Student: The target is a Holliday junction resolvase from Cyanobacteriota, possibly one domain of it: MLPFEFVVIGKPVSHQNKVRKRVSDWKKQVRETAESYWEQDSPLGDDVQVIITHYYDADPGDESAVPDSDNIVKPIRDALNGLIYVDDYQITDFISRRRNLNGSFRIKGISPALAEGFSQGEEFLHIKVEAAPDPGDLSL

The starting minibinder is: GIIYNPIYRAKDYIVREAEDGKSLLIEFDEKDRKKVLLKVYKYLEENIELFQDFPVDGNQVILTYRPQQ

Folding the sequences together gives this model.
Amino acid sequence: MLPFEFVVIGKPVSHQNKVRKRVSDWKKQVRETAESYWEQDSPLGDDVQVIITHYYDADPGDESAVPDSDNIVKPIRDALNGLIYVDDYQITDFISRRRNLNGSFRIKGISPALAEGFSQGEEFLHIKVEAAPDPGDLSL
Amino acid sequence: GIIYNPIYRAKDYIVREAEDGKSLLIEFDEKDRKKVLLKVYKYLEENIELFQDFPVDGNQVILTYRPQQ
């Protein structure tokens, strides 16, 4: 049932992290969290769009420790292979965003999953999987 | 734009209601920001069916009610 969304509490681990156990433990956490919300018997067969928003916790003006968005997305998407989608080839459209919890932002259309994330008071990831856009419709 | 009238005052925040009744404004001092925001987020989670949007801007939050059917 799409859209499917969930949150993972914690600081994401970069795919470039030298401690391989940290990467594998993080991927396990992501997968186990997704499994707790995923109610279908099998992965989706159709193409999907995936949206990952990193809600990080940094002092304004001191964001040097915040990982680059492209470094955190691979472990997360890999963790969902064979669970939500069969293969990440099904992800035809992908959006990665980051927002500082200590900054200003506007949420329109809040969901229970996102509200749960904010209510923890800690850094978290919001992951949303939805139907892929029409491949013939590229509005730029 | 919207006029917000005070309806409740706590030690560390003030709640105001929009004149049209469609939103609440919660305001607080910088020193209380994290604590008050956490309280607001927990209230939002517990009452998710009532609200649709929230902006966080500086030291204030606006909770916008879902339209009635």
């Amino acid at each position: 049932m799409l859209p499917f969304e969930f949150v993972v509490i914690g600081k994401p681990v970069s795919h470039q992290n030298k401690v391989r156990k940290r990467v594998s433990d993080w991927k396990k956490q992501v997968r186990e969290t997704a499994e707790s919300y995923w109610e279908q018997d099998s992965p989706l067969g159709d193409d999907v769009q995936v949206i990952i928003t990193h809600y990080y916790d940094a002092d304004p003006g001191d964001e040097s420790a915040v990982p680059d968005s492209d470094n955190i997305v691979k472990p997360i998407r890999d963790a969902l292979n064979g669970l939500i989608y069969v293969d990440d080839y099904q992800i035809t459209d992908f959006i990665s965003r980051r927002r500082n919890l200590n900054g200003s932002f506007r949420i329109k259309g809040i969901s229970p999953a996102l509200a749960e994330g904010f209510s923890q008071g800690e850094e978290f990831l919001h992951i949303k999987v939805e139907a892929a856009p029409d491949p013939g419709d590229l509005s730029l | 734009g919207i006029i917000y009238n005070p309806i409740y005052r706590a030690k560390d925040y003030i709640v105001r209601e929009a004149e049209d009744g469609k939103s609440l404004l919660i305001e607080f001092d910088e020193k209380d920001r994290k604590k008050v925001l956490l309280k607001v987020y927990k209230y939002l989670e517990e009452n998710i069916e009532l609200f649709q949007d929230f902006p966080v801007d500086g030291n204030q939050v606006i909770l916008t009610y879902r339209p009635q059917q």

Where do they meet?

Tutor: The binder's strand 4 pairs with the target's F105 to I110 stretch, while its helix 1 lies against target residues from I110 to S119 and reaches the N102 loop. Residues numbered above 100 are the target's and the rest are the binder's, except that each chain has a D57. All structures and binding effects here are predictions, so experiments might disagree. Each variant is compared with the reference, the best design so far.

Student: K34, on the helix, forms a salt bridge with target D57. Which way does K34Q shift affinity?

Tutor: Sharply downward, by prediction. The variant has no reliable placement on the target. Glutamine is neutral, so the lost charge pairing is a likely cause.

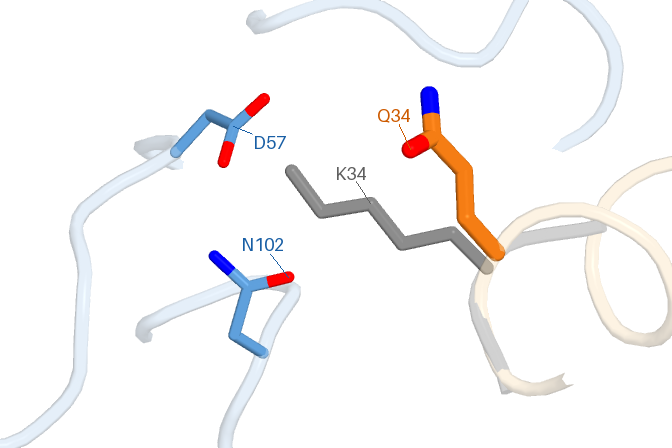
K34Q is overlaid on the reference pose near target D57 and N102, with the old side chain grey, the new one orange and target residues blue. Dashes in these pictures mark polar contacts in a single prediction; a bond that most other predictions lack is treated as absent in the text.

Student: R33 hydrogen-bonds to the N102 and G103 backbone, V56 pairs with F105, and binder D57 bonds to S104. Is R33S+V56I+D57S likely to strengthen binding?

Tutor: No, it probably weakens it. The bound arrangement becomes uncertain. Serine may be too short to replace arginine, but any of the swaps could contribute.

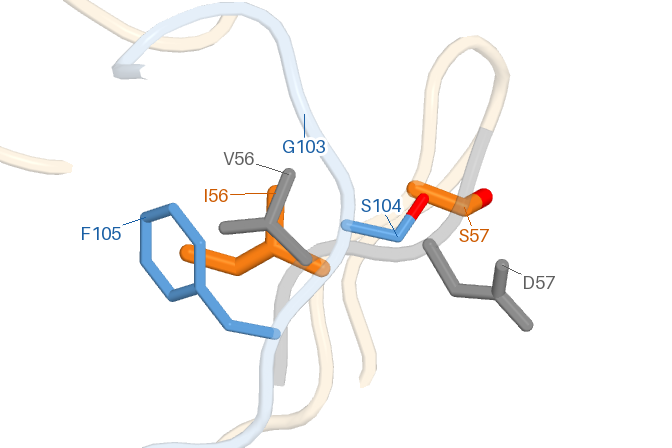
Binder swaps V56I and D57S are shown with target G103, S104 and F105.

Student: Besides R33 at that loop, L38 grazes F118 to G121, and D53 rests on K108 and bonds to the G109 backbone. How does R33L+L38Q+D53L affect recognition?

Tutor: Predicted recognition suffers greatly, and no dependable complex emerges. Leucine side chains cannot make the hydrogen bonds of R33 or D53, which may be part of the reason.

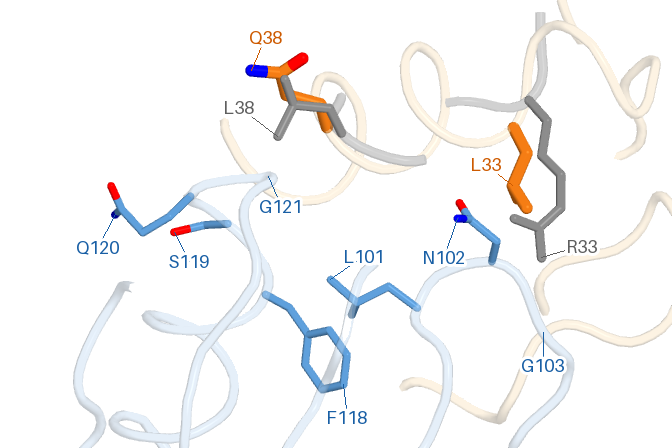
R33L and L38Q are overlaid on the reference pose beside target L101 to G103 and F118 to G121.

Student: E45, on the helix, touches A115, E116 and S119, hydrogen-bonding to the last. Is complex formation favoured or disfavoured by E45N?

Tutor: Favoured in the model, so this becomes the reference. N45 touches A115 and S119 and bonds to the E116 backbone. K42 gains a bond to the S119 backbone, though I48 loosens its contacts. Removing a negative charge beside E116 plausibly helps.

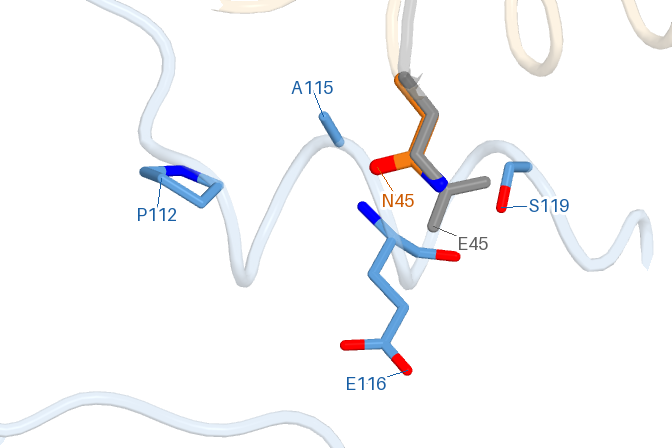
E45N is shown with target P112, A115, E116 and S119.

Student: With N45 bonded to the E116 backbone and D53 to that of G109, is the binder improved by N45Y+D53V?

Tutor: It appears not; predicted binding worsens. Y45 lies against A115, E116 and S119, and V53 against K108, but both hydrogen bonds disappear. Packing alone seems not to compensate here.

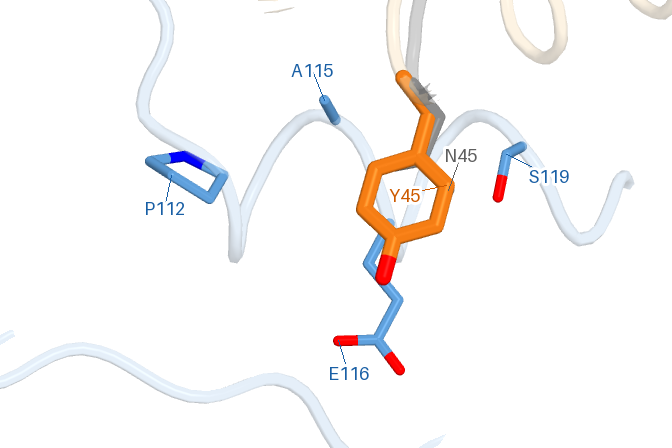
N45Y is shown with target P112, A115, E116 and S119.

Student: L38 touches S119, I48 skims I110 to P112 and A115, and D53 meets K108 and G109. Which way does L38V+I48W+D53I move affinity?

Tutor: Affinity likely drops steeply. No convincing bound structure results. Tryptophan may crowd the helix contact, and isoleucine cannot make aspartate's hydrogen bond, but the effects are not separable.

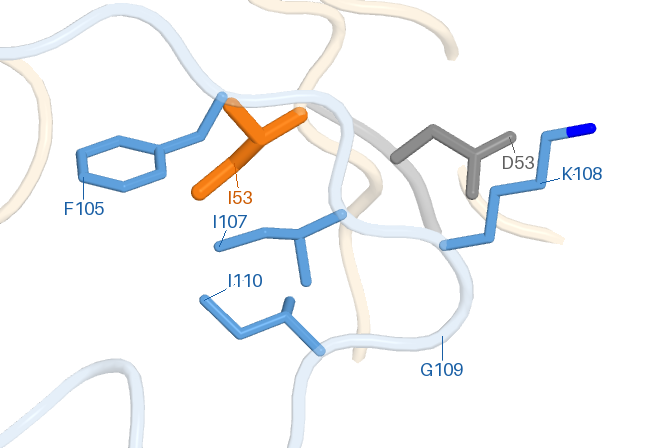
D53I is overlaid on the reference pose beside target F105 and I107 to I110.

Student: K34 still pairs with target D57. Is K34I likely to strengthen binding?

Tutor: No, it probably weakens it. I34 only brushes N102, and the salt bridge is gone. Since both polar and hydrophobic replacements fare poorly, the charge seems to matter.

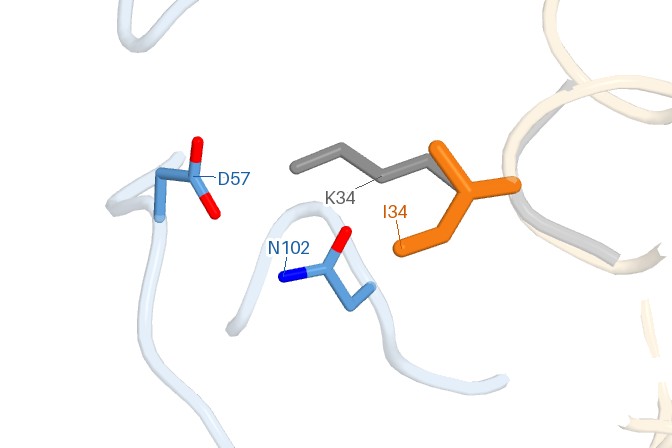
K34I is shown with target D57 and N102.

Student: R33 reaches from the helix to the N102 and G103 backbone. What does R33V alone do to recognition?

Tutor: Recognition is expected to suffer badly, with the binder's position left unresolved. Arginine is long and can donate hydrogen bonds to backbone carbonyls, so valine presumably lacks both the reach and the chemistry.

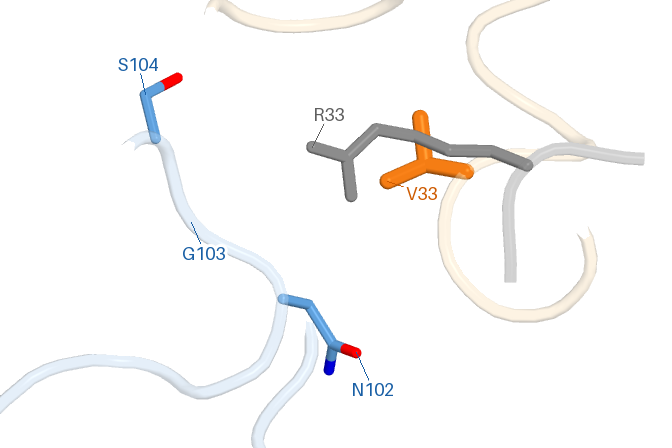
R33V is shown with target N102, G103 and S104.

Student: Y41 on the helix leans on F118, and F54 on the strand meets I107, I110 and F118. Does Y41W+F54W favour complex formation?

Tutor: It is predicted to disfavour it strongly. There is no trustworthy pose to inspect. This hydrophobic patch may lack room for the larger rings, though either swap could be responsible.

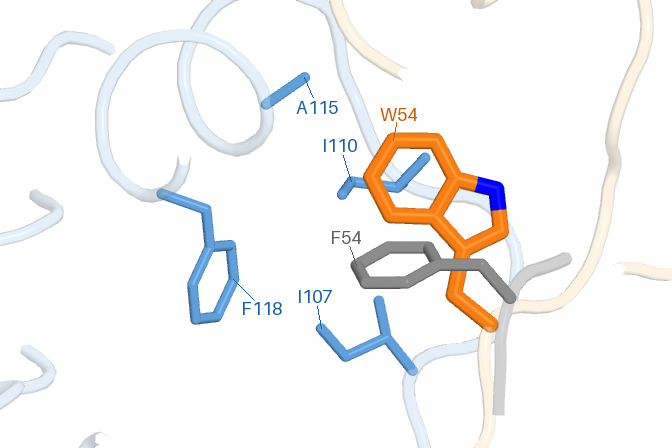
F54W is shown with target I107, I110, A115 and F118.

Student: N45 contacts A115, S119 and the E116 backbone. Does N45S improve the binder?

Tutor: Apparently not; computed binding worsens. S45 keeps only A115, and K42 loses its bond to S119, although Y41 and I48 gain some packing. Serine is probably too short to span this stretch of target helix.

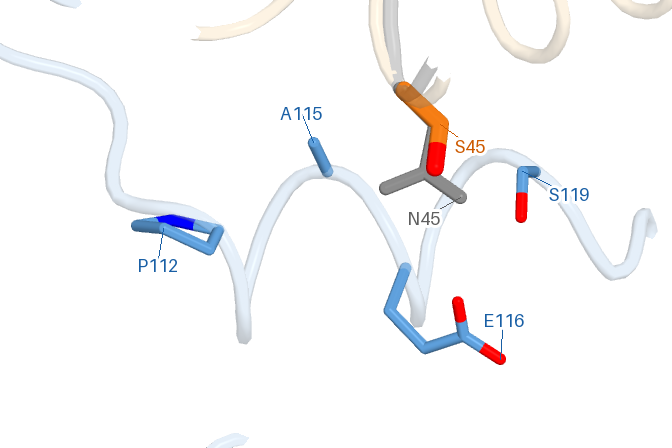
N45S is shown with target P112, A115, E116 and S119.

Student: N45 has those same partners, Q52 pairs with the G109 backbone, and F54 sits among I107, I110 and F118. Where does N45H+Q52E+F54L send affinity?

Tutor: Upward, most likely, and this is the new reference. H45 covers A115, E116 and S119. E52 makes backbone bonds with G109 and I110. L54 gives up F118 but still touches I107 and I110, and adds a backbone bond to I107. I48 also settles against S111 and P112. Better strand pairing may explain the gain, but no single swap can be credited.

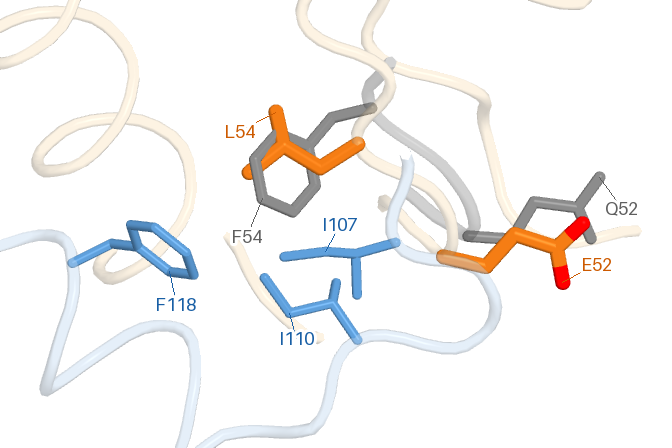
F54L and Q52E are shown with target I107, I110 and F118.

Student: K34 pairs with target D57, K42 bonds to S119, and H45 spans A115, E116 and S119. Is K34H+K42H+H45L likely to strengthen binding?

Tutor: No, it probably weakens it greatly. H42 preserves the S119 contacts, but H34 finds no lasting partner and L45 loses S119. Histidine is mostly neutral, so the missing salt bridge is again a suspect.

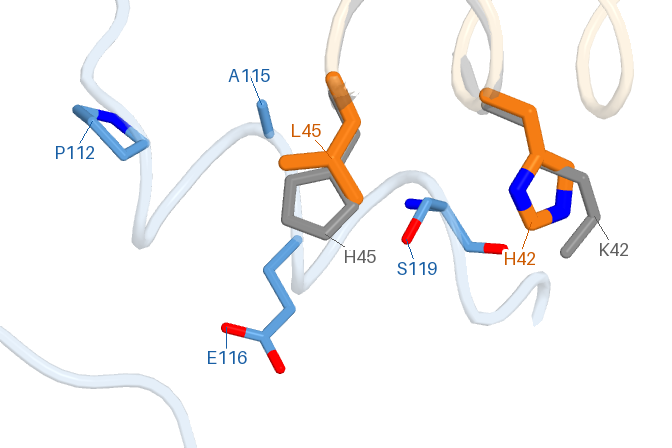
H45L and K42H are shown with target P112, A115, E116 and S119.

Student: Y41 rests against F118. Can you explain how Y41L affects recognition?

Tutor: Modelled recognition suffers. L41 still reaches F118, but L38 loses S119. A broad aromatic ring may fit against the target's phenylalanine better than leucine does.

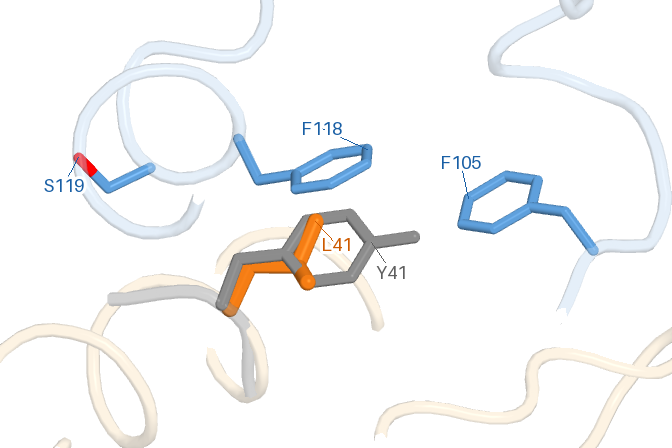
Y41L is shown with target F105, F118 and S119.

Student: Along the strand, E52 pairs with G109 and I110, D53 meets K108 and G109, and V56 pairs with F105. Is complex formation favoured by E52N+D53W+V56L?

Tutor: It is disfavoured in the prediction. N52 bonds only to G109, while L56 keeps F105 and adds S104. W53 lies on F105, I107 and I110, and L54 moves from those isoleucines to K108. Tryptophan seems to take over leucine's place, disturbing the strand.

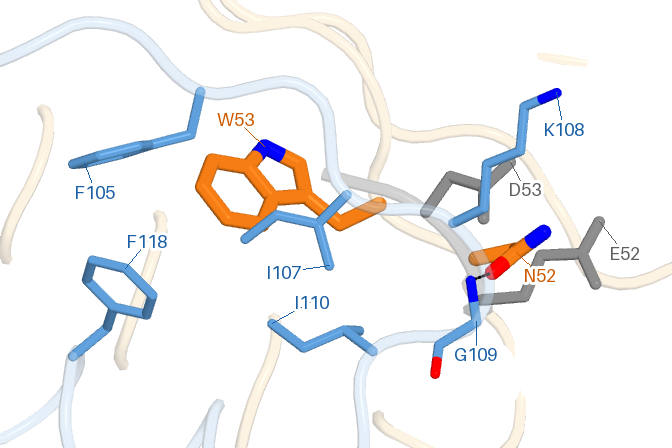
D53W and E52N are shown with target F105, I107 to I110 and F118.

Student: I48, on the helix, sits against S111 and P112. Is the binder improved by I48E?

Tutor: It appears not; predicted binding is far worse, and the binder cannot be placed with confidence. Burying a charge against this largely nonpolar surface is probably costly.

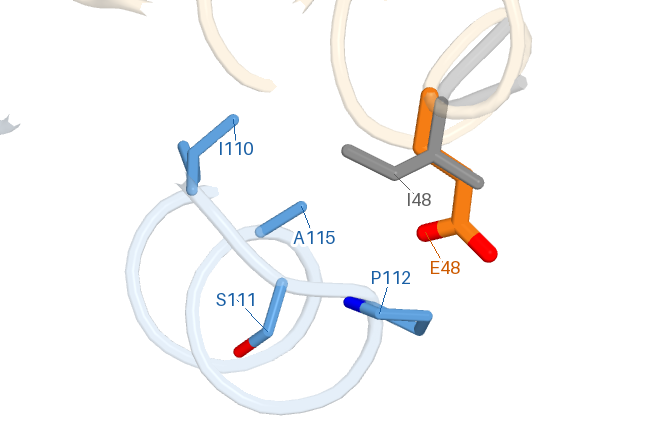
I48E is shown with target I110, S111, P112 and A115.

Student: L38, also on the helix, touches S119. In which direction does L38F shift affinity?

Tutor: Downward; it likely falls a long way. F38 contacts G121 instead of S119. The ring may be too bulky, though that small shift hardly explains so large a loss.

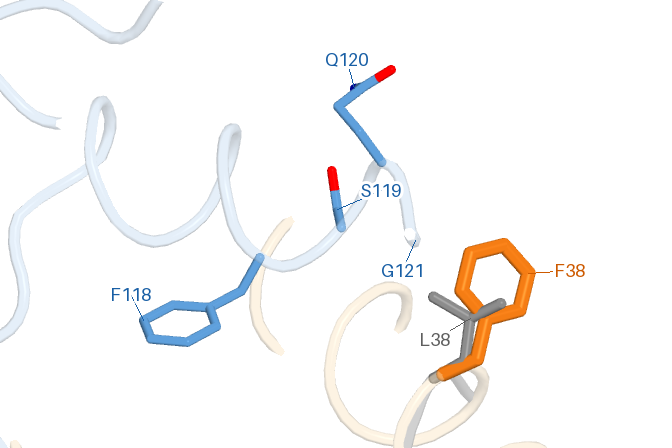
L38F is shown with target F118, S119, Q120 and G121.

Student: R33 still bonds to the N102 and G103 backbone. Is R33N likely to strengthen binding?

Tutor: No, it probably weakens it severely. N33 makes no persistent contact with the target. Polarity alone seems insufficient without arginine's length or charge.

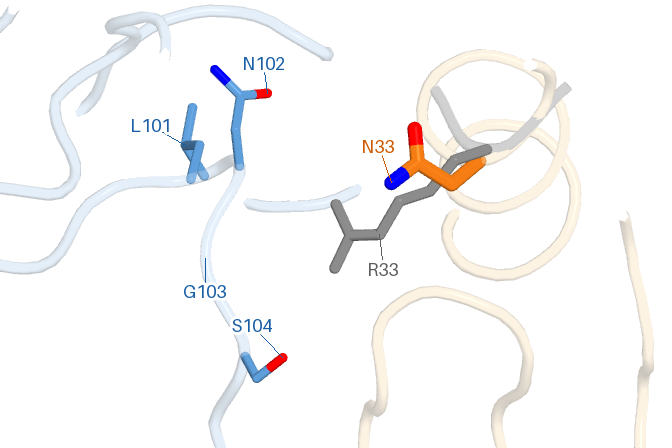
R33N is shown with target L101, N102, G103 and S104.

Student: E52 pairs with the G109 and I110 backbone, and P55 lies against R106. What is the effect of E52Q+P55E on recognition?

Tutor: Predicted recognition improves greatly, making this the reference. The restored Q52 keeps the backbone bonds and E55 still meets R106, while L54 loses its packing against I107. These contacts do not explain the gain. Glutamate may suit a strand better than proline and complement R106's charge, but no salt bridge appears, and E52Q may contribute too.

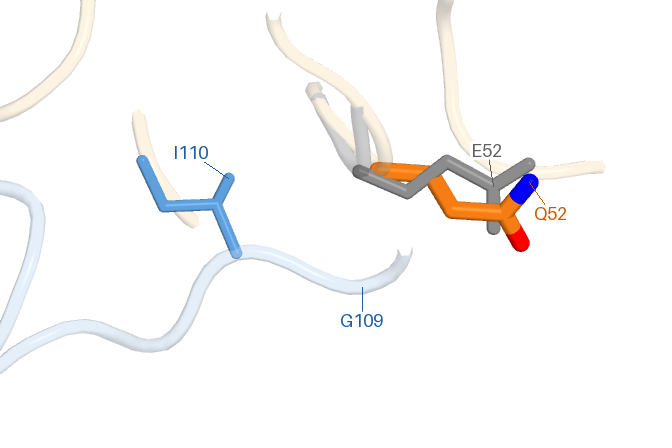
E52Q is shown with target G109 and I110.

Student: I48 touches S111 and P112, and D53 meets K108 and bonds to G109. Is complex formation favoured or disfavoured by I48V+D53E?

Tutor: Neither; it is predicted to be about the same, so the reference stays. V48 adds A115, and E53 keeps K108 but loses the G109 bond. Elsewhere, binder D57 bonds to S104 and R66 to I110, while R33 lets go of N102. Gains and losses may cancel.

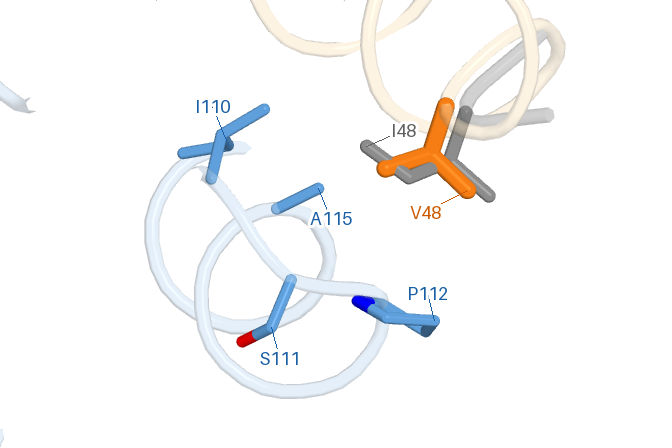
I48V is shown with target I110, S111, P112 and A115.

Student: Which design is best overall?

Tutor: The one carrying E45H+F54L+P55E relative to the start, which it is predicted to far outperform: GIIYNPIYRAKDYIVREAEDGKSLLIEFDEKDRKKVLLKVYKYLHENIELFQDLEVDGNQVILTYRPQQ

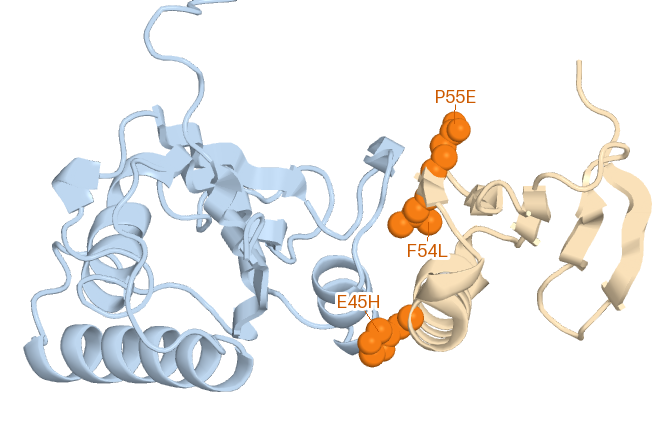
The final complex is shown with the target pale blue, the binder pale orange and side chains that differ from the start as orange spheres.

Student: What does this target want from a binder?

Tutor: The predictions favour a strand whose backbone pairs with target F105, I107, G109 and I110 through binder positions 56, 54 and 52. In the best design, L54 covers I110, E55 lies beside R106, and D53 bonds to G109, though these positions change only in combinations.

On the helix, they favour arginine at 33 for the N102 loop, lysine at 34 near target D57, leucine at 38, tyrosine at 41 against F118, and a modest hydrophobic side chain at 48. The K34 salt bridge is not evident in the final complex, yet every variant replacing that lysine fares worse. Position 45 seems to suit a medium-sized, neutral polar residue such as asparagine or histidine, with K42 bonding to S119 nearby.

They argue against shortening R33, enlarging L38 to a ring or putting a negative charge at 48. Combinations with a hydrophobic residue at 53, or with tryptophans at 41 and 54, are also expected to bind less well.